# Substitution by substitution: a minibinder against a bacterial HIT domain protein

The starting design is an 81-residue minibinder that lays one of its strands alongside a strand of its target, a bacterial HIT domain-containing protein. All structures and binding changes here are computed, with nothing measured in the lab.

Target sequence: MPDTECIFCRGRDVDAELNRVEVWQDAHWRLTVALSSEVLGFAYLEPKRHISHIHSLDGDEAATFGPAMARATAALKLATGADVIYVYIFGDGVPHLHVHLAPHRGGDALNDQMIRGEIVEEKLSNGMTKFYSSEFPPLPRTELEDIATAVRLQLNS

Starting binder: QPPYPFDEAFLARVLELLEDFFEEYPDAEITRIRYPNENTITVIARLPRGNIARLVFRDNGGGNYTAKLFMLDPYGRYTKN

Folding the sequences together gives this model.
Amino acid sequence: MPDTECIFCRGRDVDAELNRVEVWQDAHWRLTVALSSEVLGFAYLEPKRHISHIHSLDGDEAATFGPAMARATAALKLATGADVIYVYIFGDGVPHLHVHLAPHRGGDALNDQMIRGEIVEEKLSNGMTKFYSSEFPPLPRTELEDIATAVRLQLNS
Amino acid sequence: QPPYPFDEAFLARVLELLEDFFEEYPDAEITRIRYPNENTITVIARLPRGNIARLVFRDNGGGNYTAKLFMLDPYGRYTKN
């Protein structure tokens, strides 16, 4: 069932807010490509149904996960020219399963930072310590949009 | 209702820091409060654009408190702000 508190359950309605664009969907899955990222073709595969974590995956989504992953990663590889697609599941702040798909070429400077970024610690005046990422400038938005279009074409051709 | 009898001075400090947090992030909404152990309170707040603030407050004893604010995107990566 959808969860009204979950931003990912809102689907396409929040894509602009999340700086992403949908490039493919089927009965159970959505694939979106990031429009603000240091990684060309960074993408998210997520179920339409509110499934909190990978350990809760069941039903038709469990049955279709492998095919959805295979299709998504193949399209990303072809569109980006990547050597491999890194696949990881991380983050419990929004309990709606989302699979990170990160295209990688040998020598890419950003591979080690795909999961968390470079962490900065800042002591605030009230005694709290703030943890955030140093800036990794995103690639030009037009390049990210062009790759999203290429992925969409791969998945709809 | 917390599952542990947290020290009153600690709770007062947590509320003070939460007030400071909401002054900086007035659009934030608390979505979850967790109590991992008798010395720790974790508050998760939703921010604009699906970002998340995770605040971890710890009572180290002897009036020593720590508070950490983690700035995250909806996918769990650290963000600026």

On the binder's fourth strand, A67, L69 and M71 form backbone hydrogen bonds with target T129 and F131. Nonpolar side chains gather around target M128, and the first helix meets target N126. The loop after the fourth strand sets Y75 among target F8, Y44, H98 and H100, while R34 and R54 form salt bridges with target D92.

Each variant is made from, and compared with, the template: the best design so far. Residues belong to the binder unless marked as the target's.

## 1. R54E and L69P

Q: What happens when R54E and L69P alter neighboring strands?

A: Computed binding drops sharply, and no reliable bound arrangement emerges. Glutamate could repel target D92, which R54 attracts. Proline lacks the backbone NH that L69 offers for pairing with the target strand. Either could be responsible.

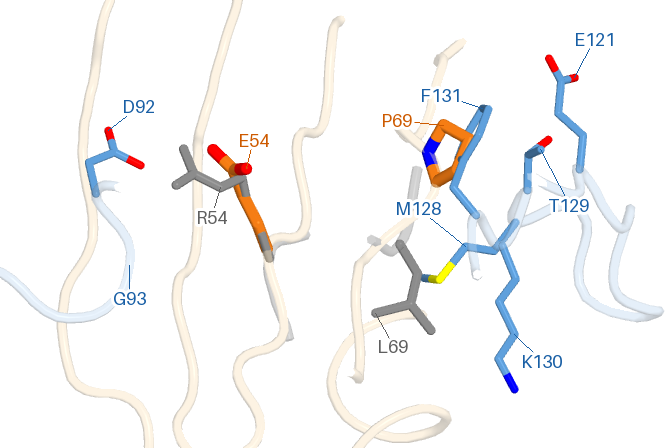
R54E and L69P laid onto the template's pose near target D92 and M128 to F131, with old side chains gray, new ones orange and target residues blue. Dashes in these pictures mark polar contacts in a single prediction; the discussion ignores those that don't recur across predictions.

## 2. R13L and Y78K

Q: How does the binder fare with R13L and Y78K?

A: The calculation disfavors the pair. In the first helix, L13 cannot keep arginine's hydrogen bond to the backbone of target N126. In the loop, K78 still lies against target I119, F131 and Y132, but its backbone bonding shifts from target R116 to S133. The two effects cannot be separated.

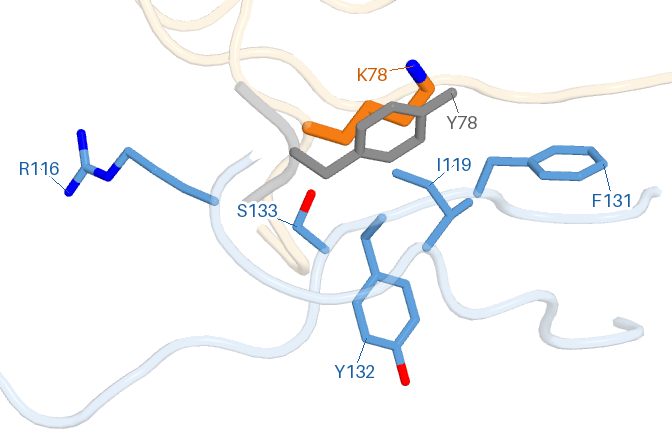
Y78K beside target R116, I119 and F131 to S133.

## 3. I52L

Q: Does I52L, which moves a branch point on the third strand, matter?

A: It is predicted to be damaging. Both side chains rest on target G93 and V94, so the contacts offer no explanation. Isoleucine's greater preference for strands may contribute.

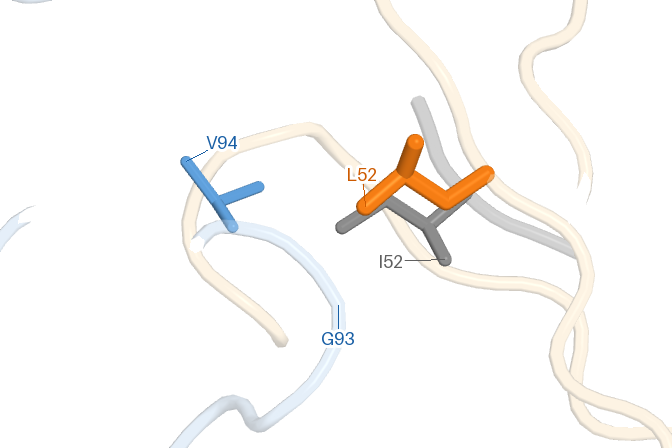
I52L against target G93 and V94.

## 4. I44V

Q: What does I44V do on the second strand?

A: Computed binding goes down. I44 only grazes target G93, and the shorter valine has no lasting contact. Y75 also loses its contacts with target H100, suggesting that this position helps seat the binder.

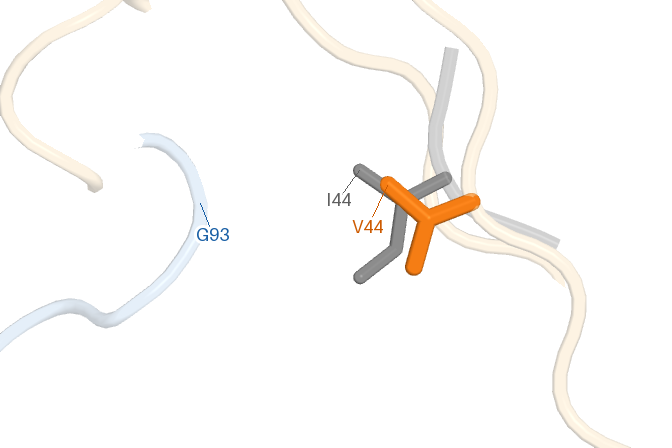
I44V near target G93.

## 5. R34L and Y75F

Q: What follows when R34L and Y75F remove polar groups?

A: The variant is disfavored. The first strand loses R34's salt bridge to target D92. F75 stays among target F8, Y44 and H98, but loses the hydrogen bond to target R20 and contact with target H100. Either site could explain the decline.

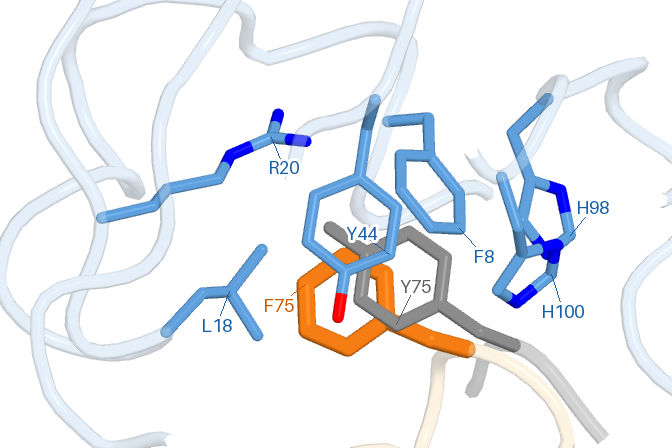
Y75F among target F8, L18, R20, Y44, H98 and H100.

## 6. M71S

Q: How does the fourth strand respond to M71S?

A: The substitution is predicted to be damaging. Serine preserves backbone pairing with target F131 but gives up methionine's packing against target K130 and Y132. The long side chain apparently adds something that pairing alone cannot.

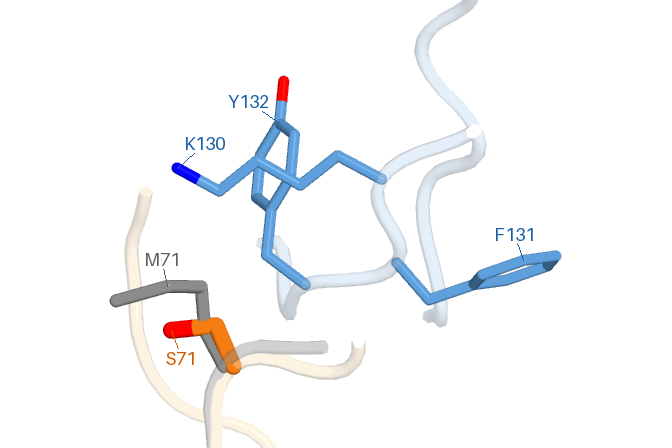
M71S beside target K130, F131 and Y132.

## 7. R54W

Q: What comes of R54W on the third strand?

A: Computed binding goes up, and this variant becomes the template. Tryptophan trades the salt bridge for packing against target D92 and G93, while R32 now pairs with that aspartate. A flat ring plausibly suits the exposed backbone around a glycine, especially with another arginine meeting the charge.

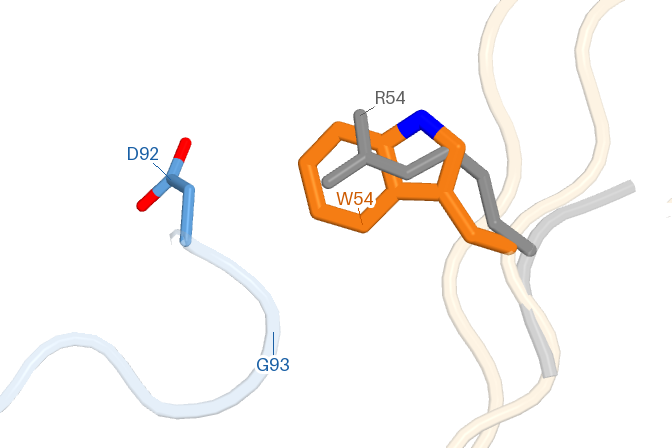
R54W against target D92 and G93.

## 8. Y78K and K80R

Q: What is the effect of Y78K with K80R, near the binder's tail?

A: Together they are disfavored. K78 keeps tyrosine's contacts with target I119, Y132 and S133 but loses target R116 and F131. Position 80 only brushes the target either way. The lost packing is a possible cause, though neither substitution is tested alone.

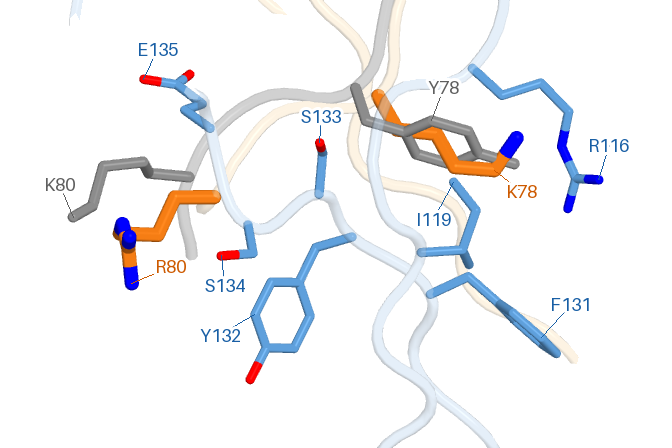
Y78K and K80R near target R116, I119 and F131 to E135.

## 9. G50H

Q: What happens when G50H adds a side chain to the third strand?

A: It is predicted to be advantageous and joins R54W in the template. Glycine hardly reaches target I7 and E17, whereas histidine nestles against both, touches target L18 and hydrogen-bonds to the glutamate. Its polar ring seems well matched to this partly greasy, partly charged patch.

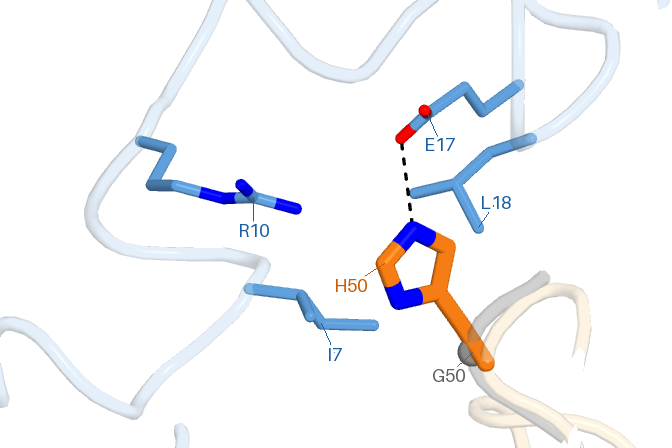
G50H beside target I7, R10, E17 and L18.

## 10. F57N

Q: How does F57N, farther along that strand, affect the design?

A: Computed binding falls steeply, leaving no dependable placement on the target. F57 only skims target M128, so direct contact explains little. The ring may support the binder's nonpolar core in a way that polar asparagine cannot.

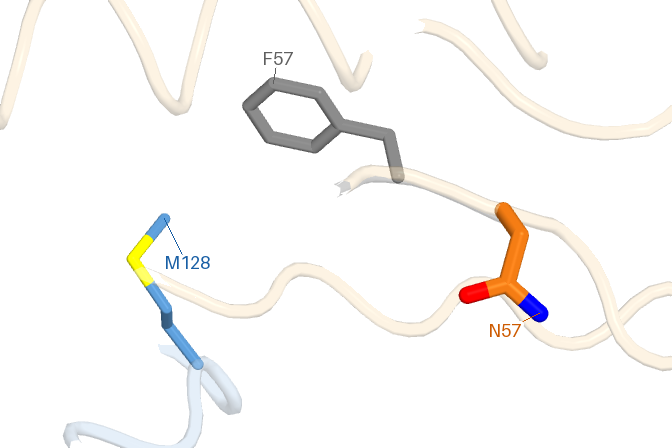
F57N overlaid on the template's pose near target M128.

## 11. R77V

Q: What does R77V do in the loop?

A: The calculation strongly disfavors it. Valine touches target F90, H100 and R116 but forfeits the salt bridge to target E38. R32 also loses its bonds to target D92 and G93, so the cost may extend well beyond the loop.

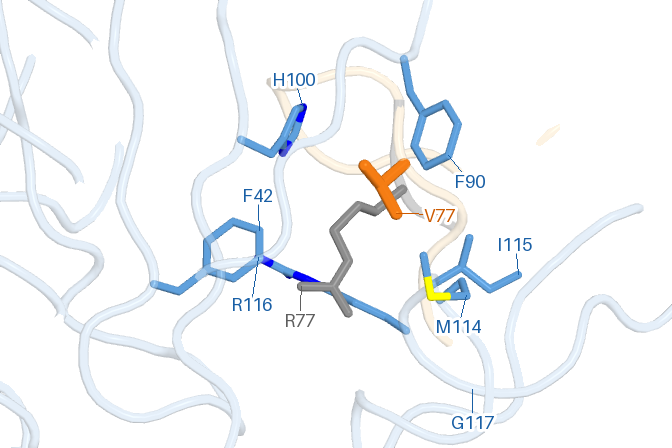
R77V among target F42, F90, H100 and R116.

## 12. R77N and Y78P

Q: What about R77N combined with Y78P?

A: The pair is predicted to be tolerated, with little change, and the template stays. N77 exchanges the salt bridge to target E38 for a hydrogen bond to target Y44 and contact with target R116. P78 retains only target I119 and S133. That salt bridge therefore seems replaceable, at least beside proline.

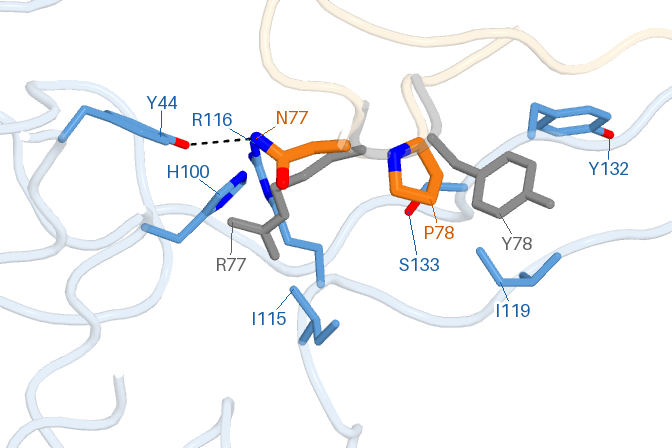
R77N and Y78P near target Y44, R116, I119 and S133.

## 13. L69F

Q: How does the larger side chain of L69F fare on the fourth strand?

A: It is predicted to be severely damaging, and the binder's position becomes uncertain. L69 fits against target M128 and K130. Phenylalanine is also nonpolar, so the likelier problem is a rigid ring crowding the paired strands.

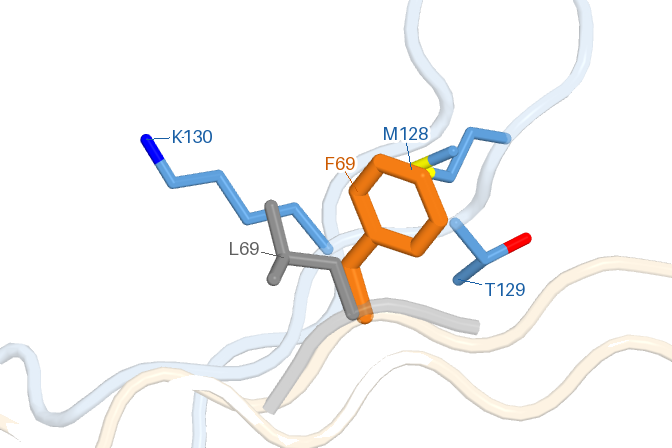
L69F placed on the template's pose beside target M128, T129 and K130.

## 14. L17F and G76A

Q: What results from adding bulk through L17F and G76A?

A: Computed binding plunges, with no convincing complex. In the template, L17 sits against target N126 and M128, and G76 lightly touches target F90, G91 and I115. Phenylalanine might overfill the helix contact, or alanine might strain the loop.

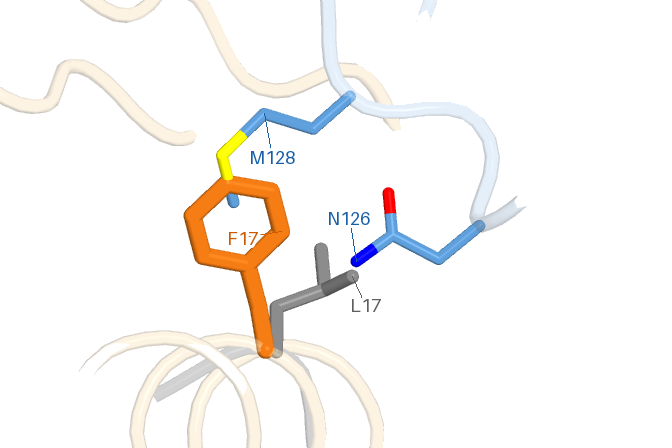
L17F superimposed on the template's pose near target N126 and M128.

## 15. I52L and M71E

Q: Where does pairing I52L with M71E lead?

A: Computed binding goes down. L52 still touches target G93, while E71 gains a salt bridge to target K130 and loses target Y132. Since I52L alone is disfavored on an earlier template, glutamate's own effect is unclear.

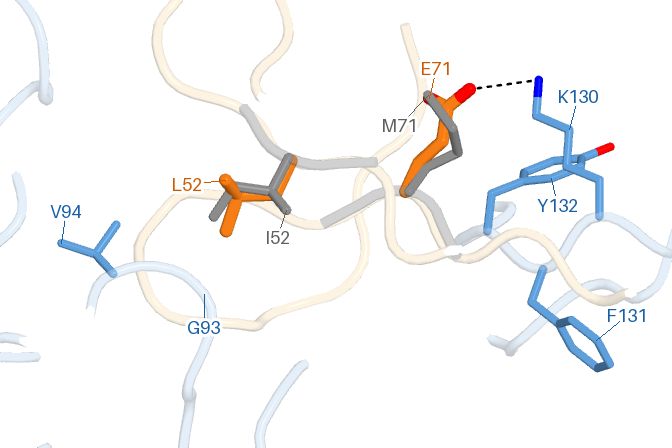
I52L and M71E with target G93, V94 and K130 to Y132.

## 16. R13T and Y78G

Q: What happens when R13T and Y78G trim the helix and loop?

A: The variant is heavily disfavored and cannot be placed reliably. Threonine is probably too short for R13's hydrogen bond to target N126. Glycine removes the side chain resting on target I119 and its neighbors, and may also loosen the loop.

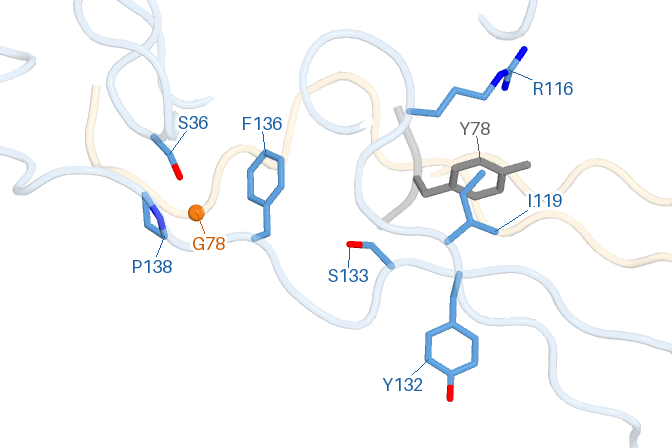
Y78G laid onto the template's pose near target R116, I119, Y132 and S133.

## 17. Y25F and P74G

Q: How do the loop substitutions Y25F and P74G play out?

A: They are predicted to be very damaging, leaving the bound structure in doubt. F25 lacks the hydroxyl that bonds to target K130. Glycine removes the rigid ring lying against target I7, F8 and L18. Either loss could matter.

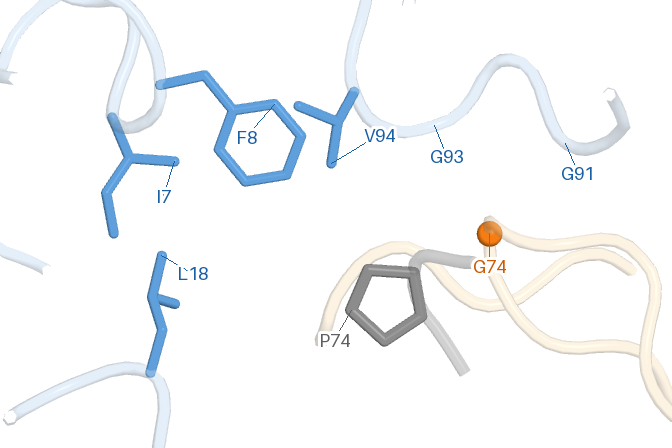
P74G near target I7, F8 and L18.

## 18. P74V and Y78P

Q: What if P74V and Y78P move the loop's proline?

A: The calculation favors this variant, which becomes the template. V74 keeps only target F8, and P78 only target I119, although R32 gains packing with target D92 and R77 with target F90. These contacts do not readily explain the gain. The pair may give the loop a more suitable shape.

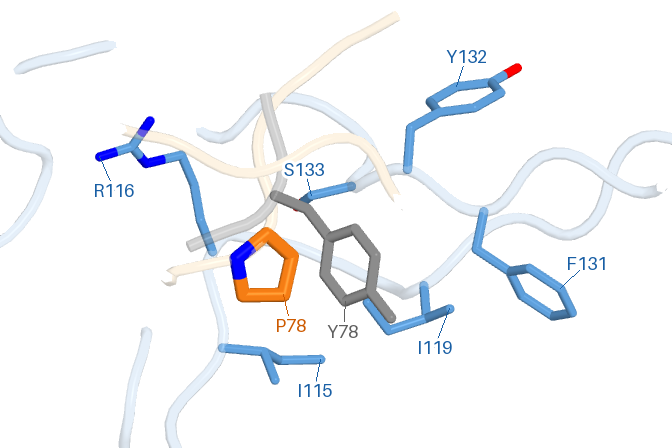
Y78P near target I115, R116, I119 and F131 to S133.

## 19. K80P

Q: Does K80P in the tail make a difference?

A: It is predicted to be tolerated, with essentially no change, and is not carried forward. Lysine makes only glancing contacts. Proline settles against target E135 and T79 gains a backbone hydrogen bond to target S133, without evident benefit.

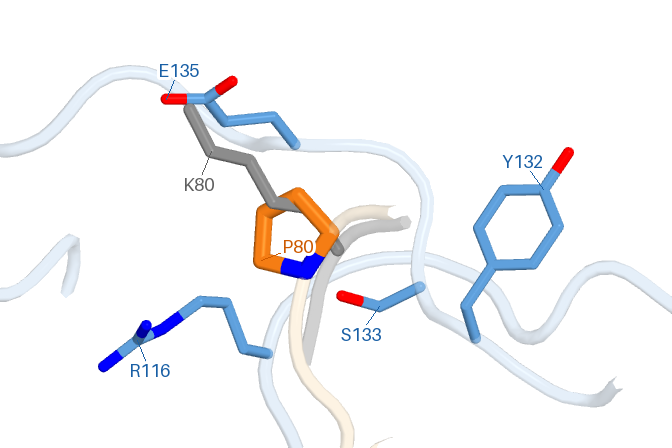
K80P near target R116, Y132, S133 and E135.

## The final design

The best design carries G50H, R54W, P74V and Y78P. Its computed binding is far better than the starting design's, and its interface is predicted with confidence.

Final binder: QPPYPFDEAFLARVLELLEDFFEEYPDAEITRIRYPNENTITVIARLPRHNIAWLVFRDNGGGNYTAKLFMLDVYGRPTKN

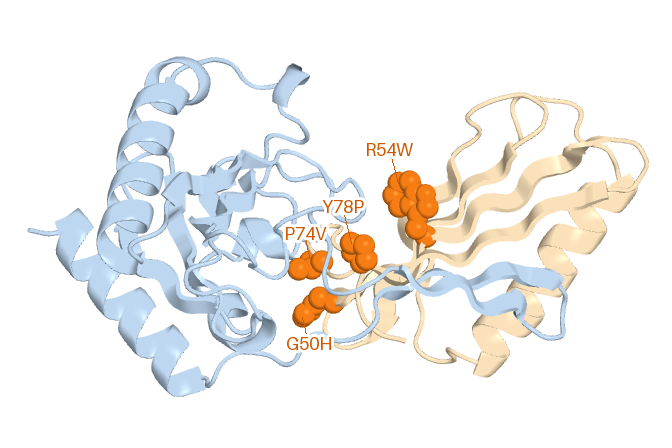
The final complex, with the target pale blue, the binder pale orange and the substituted side chains as orange spheres.

## What this target wants

The predictions favor a binder strand paired with target T129 and F131, backed by closely fitting nonpolar side chains. Around target M128, that means leucine at 69 and phenylalanine at 57, with L17 retained nearby. Methionine at 71 covers target K130 and Y132.

Near target D92 and G93, they favor tryptophan at 54 and isoleucines at 44 and 52, with R32 and R34 supplying positive charge. Histidine at 50 suits the mixed patch of target I7, E17 and L18.

In the loop, the favored arrangement has Y75 among the target's aromatic residues, a polar or charged side chain at 77, and V74 together with P78. Much of that evidence comes from paired substitutions, so individual roles are less certain.

The predictions argue against extra bulk at 69, asparagine at 57, serine at 71 and valine at 77. More tentatively, they discourage proline in the pairing strand, glycine at 74 or 78, and lysine at 78.